# Fitting a nanobody to the loops of a cupredoxin

How do you cover a patch of greasy side chains while also satisfying the polar and charged groups around it? That is the problem posed by this site, built mostly from loops, on a cupredoxin family copper-binding protein from Massilia.

The target sequence: MAALGPAVQAAPAVHTVLIDGMRFIPQTVEVKAGDTVVWRNKDPFPHTATATQSGSGGPSSPAIAPGASWRFKAAKPGSYPYLCTLHSTMTATLVVK

The starting binder, a 125-residue nanobody: DVQLVESGGGLVQPGGSLRLSCAASGFTLSLYVMGWFRQAPGKEREFIGAISPGGGATYYADSEQGRFTISRDNSKNTLYLQMNSLRPEDTAVYYCAKDDRSYSERSGKRASLYWGQGTLVTVSS

Structure prediction before any mutation:
């Protein structure tokens, strides 16, 4: 089968994780390396998105204020469990392929 | 009966300092995430900073840029906000807030905050 010329590469995608009701929604988000993840805080209190293993290449946000967002470029493939450091039972996973 | 009572506000010159207090009753303050917020005239309530249970971590909004420090005294069940290098734009009513996680979890409602009545800080020459 003859190949056509090089395919136009798709732009990196943007994925949204909602922070609502003390939950990360979706609890597991799967992205490709180079994509951006945006955590959008809909709660009336601040939250963080902080990888449980420091230095792993996972997220490490500042306080994400009520109504605010935080952007993270997912550069390194891997599976990154993370939590809110203010609310340690508030857990999730970022999977970068 | 959860209650939060802010105090320590007043009139201060630009460049001055104030220490705000938040006396808590009806719960053990150190078991909850606590925060400071403010509301300037005609504006929406703005997050200033938060402190984790046990005091191991503090977080601050970018806008205050290291001028404010949150602390607490567990023996007095009291939260503090030390404000330094005050500016006219810091003029606001300052509120402390308690995360109401256990109400949200039990009722299925979104997380909410208990609020104090506020203390007025005026920064003016």
């Amino acid at each position: 089968m003859a190949a056509l010329g090089p395919a136009v590469q798709a732009a990196p995608a943007v994925h949204t994780v909602l922070i609502d009701g003390m939950r990360f929604i979706p609890q597991t988000v799967e992205v490709k390396a180079g994509d951006t993840v945006v955590w959008r805080n809909k709660d009336p209190f601040p939250h963080t998105a902080t990888a449980t293993q420091s230095g792993s290449g996972g997220p490490s946000s500042p306080a994400i204020a009520p109504g605010a967002s935080w952007r993270f470029k997912a550069a390194k493939p891997g599976s990154y469990p993370y939590l809110c450091t203010l609310h340690s039972t508030m857990t999730a996973t970022l999977v970068v392929k | 009966d959860v209650q939060l009572v802010e105090s320590g506000g007043g009139l201060v010159q630009p460049g001055g300092s104030l220490r705000l207090s938040c006396a808590a009753s009806g719960f053990t303050l150190s078991l909850y995430v606590m925060g400071w917020f403010r509301q300037a005239p005609g504006k929406e309530r703005e997050f200033i900073g938060a402190i984790s249970p046990g005091g191991g971590a503090t977080y601050y909004a970018d806008s205050e840029q290291g001028r404010f420090t949150i602390s607490r005294d567990n023996s007095k069940n009291t939260l503090y906000l030390q404000m330094n290098s005050l500016r006219p734009e810091d003029t606001a009513v300052y509120y402390c807030a308690k995360d109401d996680r256990s109400y949200s979890e039990r009722s299925g409602k979104r997380a909410s905050l208990y609020w104090g009545q506020g203390t007025l800080v005026t920064v003016s020459s």

Every structure and effect described here comes from a computational prediction of the interface, and nothing is measured. Numbering is sequential along each chain and follows no antibody scheme. Each design modifies the best one so far, the incumbent.

## S52→F

Binder S52, in CDR2, grazes target T85 and L86. The model suggests that S52→F lowers affinity, so serine stays. The variant cannot be placed reliably, perhaps because the ring needs more room than is available.

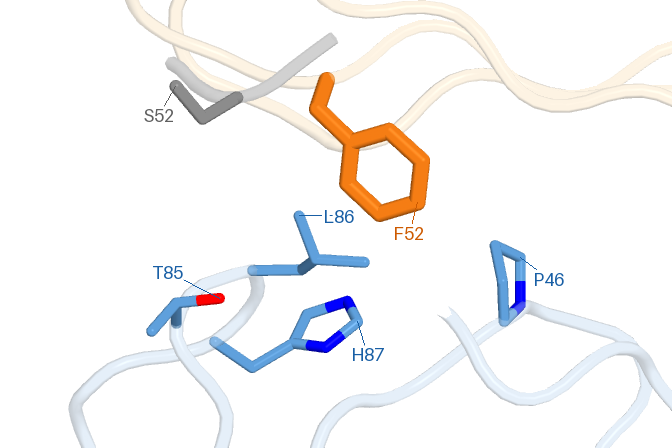
S52→F near target P46, T85, L86 and H87, with the old side chain gray, the new one orange and target residues blue. These views use one predicted model apiece and draw its polar contacts as dashes; the discussion ignores those that don't recur across predictions.

## A97→L

At the base of CDR3, A97 just reaches target F45. The binder carrying A97→L roughly matches the incumbent in predicted binding and is not kept. Leucine rests against F45, but binder A111 loses target M22, possibly cancelling the gain.

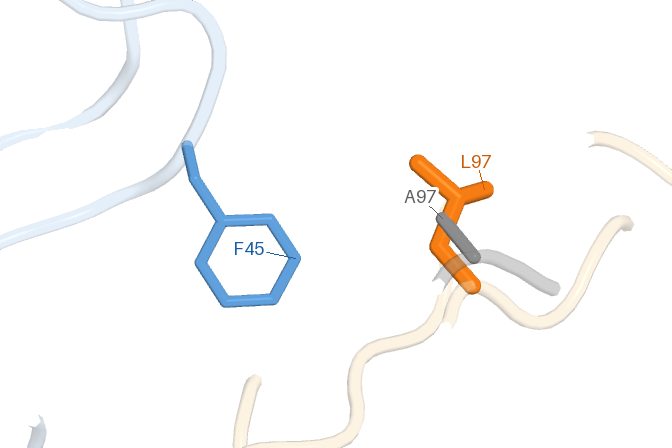
A97→L beside target F45.

## D99→E

D99, in CDR3, hydrogen-bonds to target H87. What D99→E does, basically, is boost predicted binding, making this the new incumbent. Glutamate keeps the bond and adds contact with target F45, while binder F37 meets target P66. The extra methylene probably supplies useful reach and packing surface.

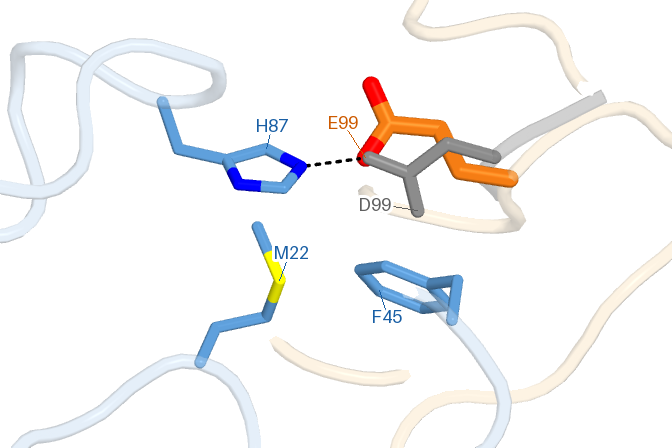
D99→E with target M22, F45 and H87.

## R110→N

R110, in CDR3, forms a salt bridge with target D20 and a hydrogen bond to the backbone of target K42. With R110→N, the modelled association seems to hold, and the incumbent stays. Asparagine makes no lasting contact, so arginine's polar bonds may do little more than repay the cost of shedding water.

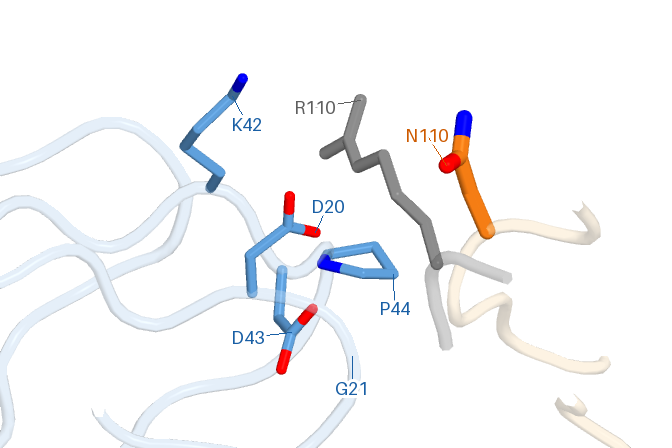
R110→N near target D20, G21, K42, D43 and P44.

## S112→Y

CDR3's S112 brushes target P44 and F45. The binder with S112→Y is expected to bind far less avidly and is dropped. No dependable pose emerges, and crowding by the tyrosine ring is a plausible cause.

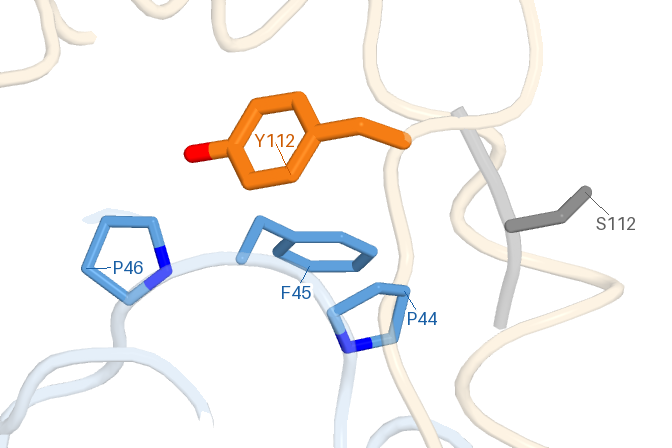
S112→Y, laid onto the earlier design's pose, with target P44, F45 and P46.

## E99→R

Binder E99 lies against target F45 and hydrogen-bonds to H87. According to the structural model, E99→R decreases binding, so glutamate remains. The binder's placement becomes uncertain. Arginine is longer, oppositely charged and a hydrogen-bond donor, any of which could spoil the pairing with histidine.

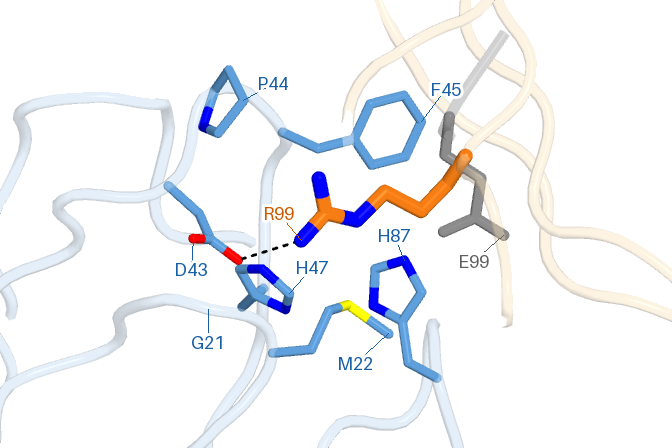
E99→R among target residues including M22, D43, F45 and H87.

## V33→A

V33, in CDR1, sits against target L86 and H87. The model suggests that V33→A leaves affinity much higher, and this design becomes the incumbent. Alanine touches both residues plus F45, while binder F47 picks up target A63, A50 picks up L86, and F37 loses P66. Trimming the side chain may let the surrounding surface settle closer.

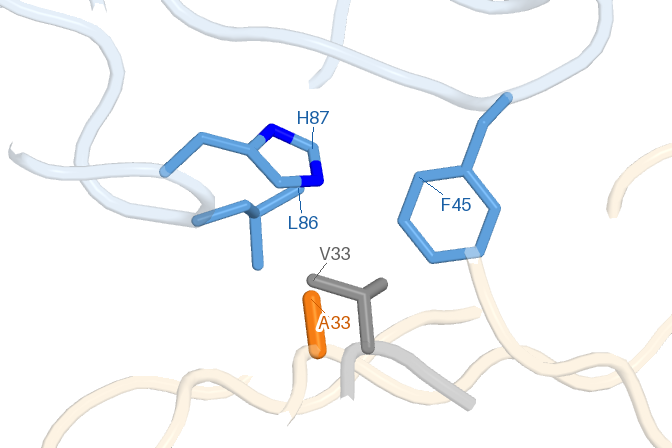
V33→A facing target F45, L86 and H87.

## A57→K

A57, in CDR2, has no consistent partner on the target. Carrying A57→K, the binder performs about as well as the incumbent in the prediction, and alanine stays. Lysine reaches target T85, but that contact apparently adds little.

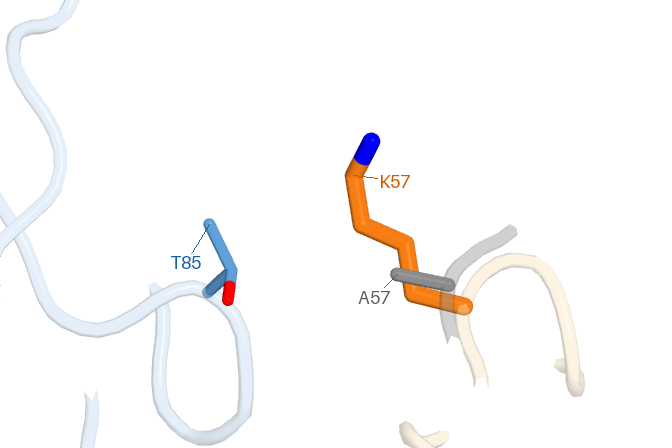
A57→K beside target T85.

## A50→I

CDR2's A50 touches target L86. A50→I sharply reduces predicted binding and is discarded. Isoleucine contacts target F45, P46 and L86, yet binder A33 loses H87. The larger side chain may prop the surfaces apart even as it touches more residues.

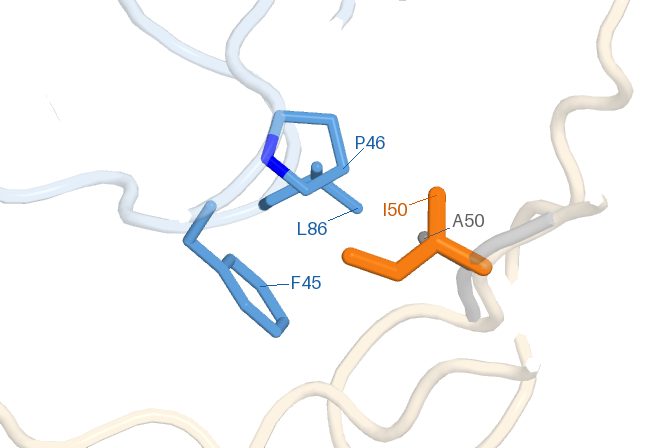
A50→I with target F45, P46 and L86.

## S104→H/L113→F

In CDR3, S104 hydrogen-bonds to the backbone of target G21, and L113 covers target P44 and F45. With S104→H/L113→F, the modelled association seems to deteriorate, and neither change is kept. Histidine trades the bond for contact with target M22, while phenylalanine keeps leucine's partners. Either the lost bond or the bulkier ring could be responsible.

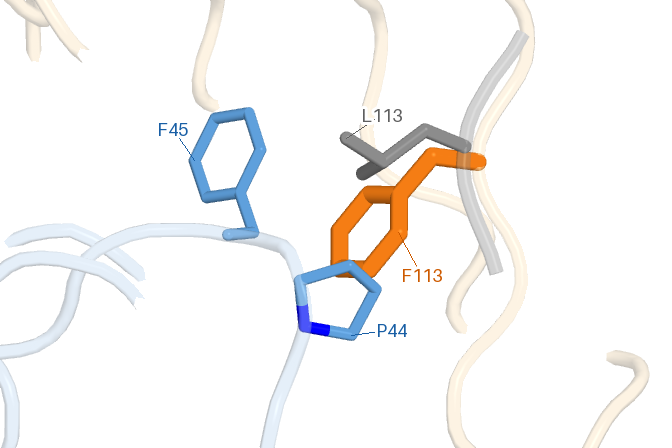
L113→F against target P44 and F45.

## I51→Y

I51, in CDR2, only skims target L86. The binder with I51→Y is predicted to bind less avidly, so isoleucine stays. Tyrosine likewise skims L86, and binder Y103 and E105 gain contacts with target G21 and R23, respectively. These contacts do not explain the decline.

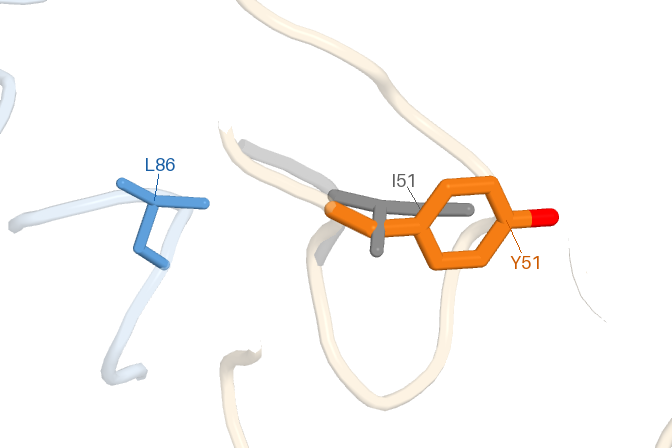
I51→Y near target L86.

## A50→V/S102→D

Binder A50 rests on target L86, while CDR3's S102 has no stable contact. According to the structural model, A50→V/S102→D increases binding, and both changes carry forward.

Valine spans target F45, P46 and L86, and aspartate finds no partner. Binder S104 now lies against target G21 and M22, and binder E105 hydrogen-bonds to target T89, though A33 loses H87. Valine may fill a space that isoleucine overfills, but its effect cannot be separated from that of S102→D.

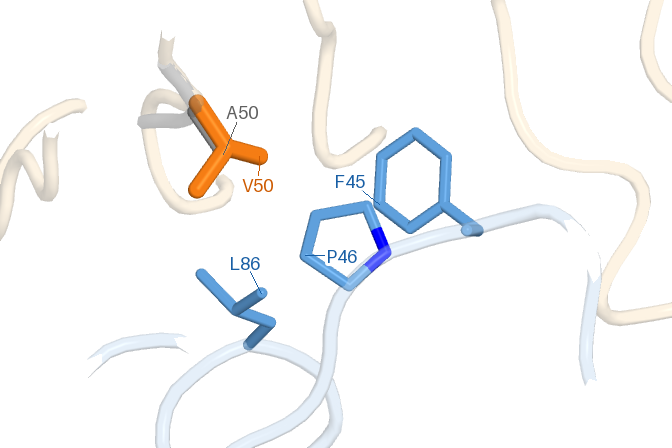
A50→V with target F45, P46 and L86.

## A33→F

Binder A33 now touches target F45. The model suggests that A33→F leaves affinity far lower, so alanine stays. There is no trustworthy pose to inspect, but alanine's advantage over both valine and phenylalanine points to a tight space.

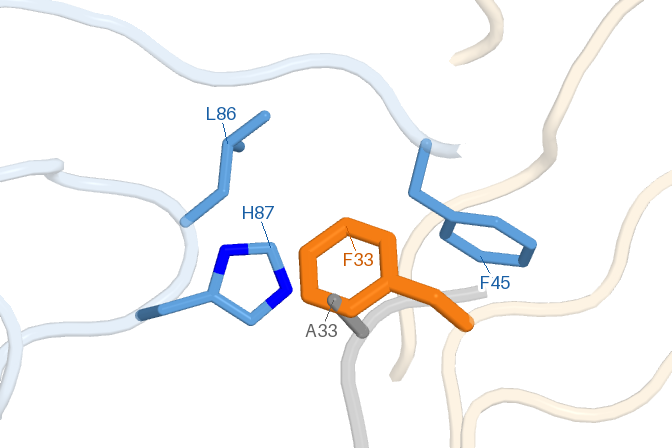
A33→F facing target F45, L86 and H87.

## E105→R

E105, in CDR3, hydrogen-bonds to target T89. The binder carrying E105→R underperforms the incumbent in predicted binding and is set aside. Arginine finds no steady partner, and binder R101, S104 and R110 lose contact with target M22, G21 and D43, respectively. Glutamate may help hold the loop in position.

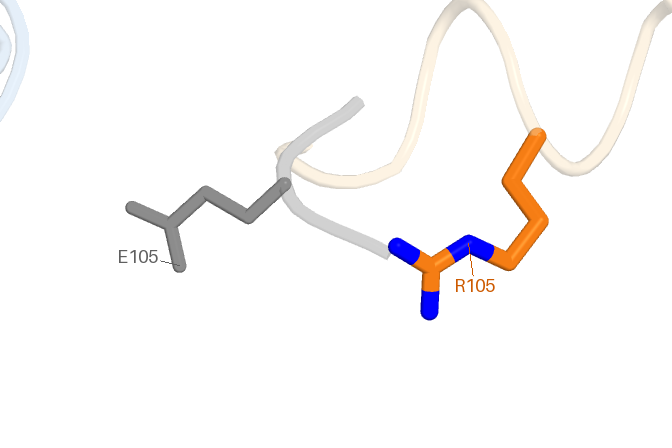
E105→R, with the old binder laid onto the new pose and no target residue close enough to draw.

## R110→H/L113→I

Binder R110 pairs with target D20, bonds to the K42 backbone and lies along K42, D43 and P44, close to the lysine's like charge. Binder L113 covers target P44 and F45. Together, R110→H/L113→I reduce computed binding, and the incumbent stands.

Histidine only grazes target D20 and G21, while isoleucine keeps leucine's partners. Binder S104 loses G21 and M22, and E105 loses T89, suggesting a loop shift that either change could cause.

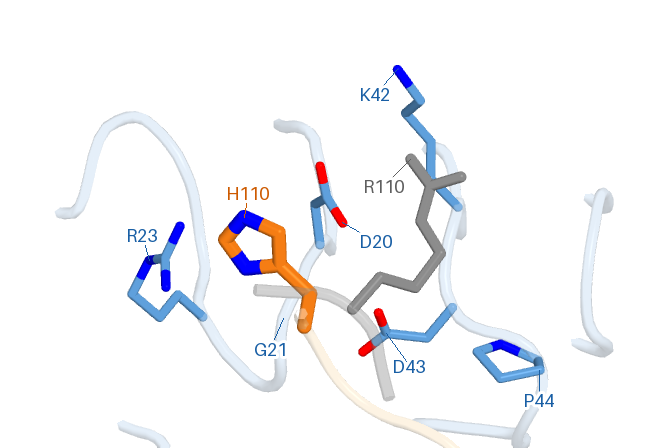
R110→H near target D20, G21, R23, K42, D43 and P44.

## V50→I/S52→M

Binder V50 contacts target F45, P46 and L86, and S52 now also rests on L86. With V50→I/S52→M, the modelled association seems to deteriorate badly, and both are rejected. The model finds no convincing arrangement. Overcrowding would fit the earlier results for isoleucine at 50 and phenylalanine at 52, though each change's share is unknown.

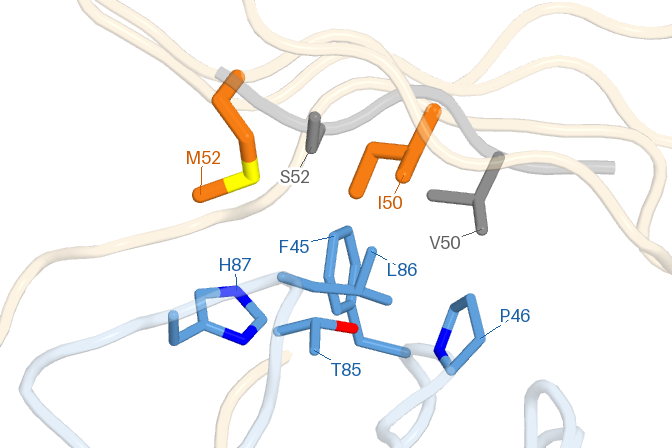
V50→I/S52→M with target F45, P46, T85, L86 and H87.

## S107→D/R110→G

CDR3's S107 makes no regular contact, while R110 engages target D20 and K42 through P44. The binder with S107→D/R110→G is expected to bind less avidly and is not kept. Neither new residue holds on to the target. Binder R101 loses M22, and S104 loses G21 and M22. Since asparagine was tolerated at 110 earlier, glycine's flexibility or the added negative charge may matter more than the missing salt bridge.

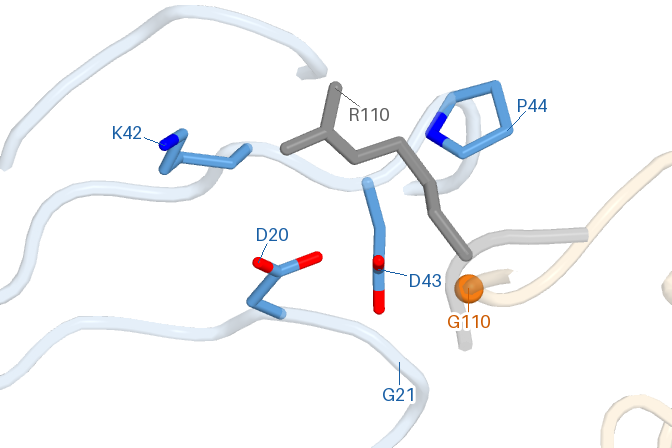
R110→G near target D20, G21, K42, D43 and P44.

## The result: V33→A/A50→V/D99→E/S102→D

The best design carries these four changes. Its predicted binding is far better than the starting binder's, and its interface is modelled with confidence.

Its sequence: DVQLVESGGGLVQPGGSLRLSCAASGFTLSLYAMGWFRQAPGKEREFIGVISPGGGATYYADSEQGRFTISRDNSKNTLYLQMNSLRPEDTAVYYCAKEDRDYSERSGKRASLYWGQGTLVTVSS

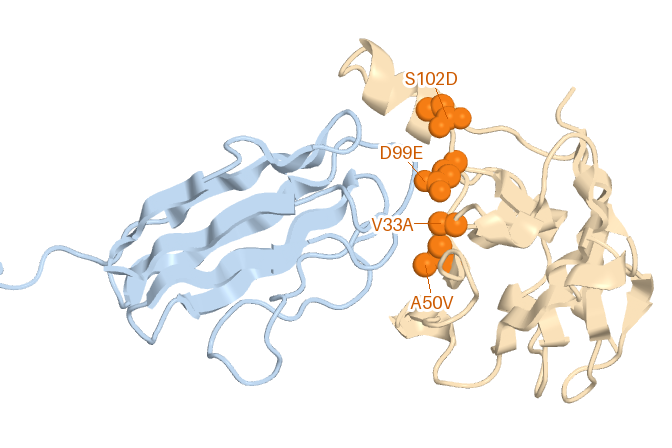
The whole final complex, with the target pale blue, the binder pale orange and side chains that differ from the start as orange spheres.

## What this target wants

The predictions favor a close fit around target F45, P46, L86 and H87. On the binder, that means a tiny side chain at 33, a modest hydrophobic one at 50 (valine, tested only alongside D102), a small serine at 52, and glutamate at 99 to combine packing with a hydrogen bond. Binder F47, Y59 and L113 add aromatic and aliphatic contacts around this center, although none is varied alone.

At the rim, the predictions favor keeping CDR3's S104 against target G21 and M22, and an acidic E105 bonded to T89. Binder R110 makes a salt bridge, but its only isolated replacement is neutral, so that bridge may be dispensable.

The main thing the predictions discourage is excess bulk: aromatic rings at 33, 51, 52 or 112, or isoleucine at 50. They also disfavor arginine at 99 and 105. Extra contacts from 57 or 97 bring no clear predicted gain, which suggests that how well the surfaces fit matters more here than how many residues touch.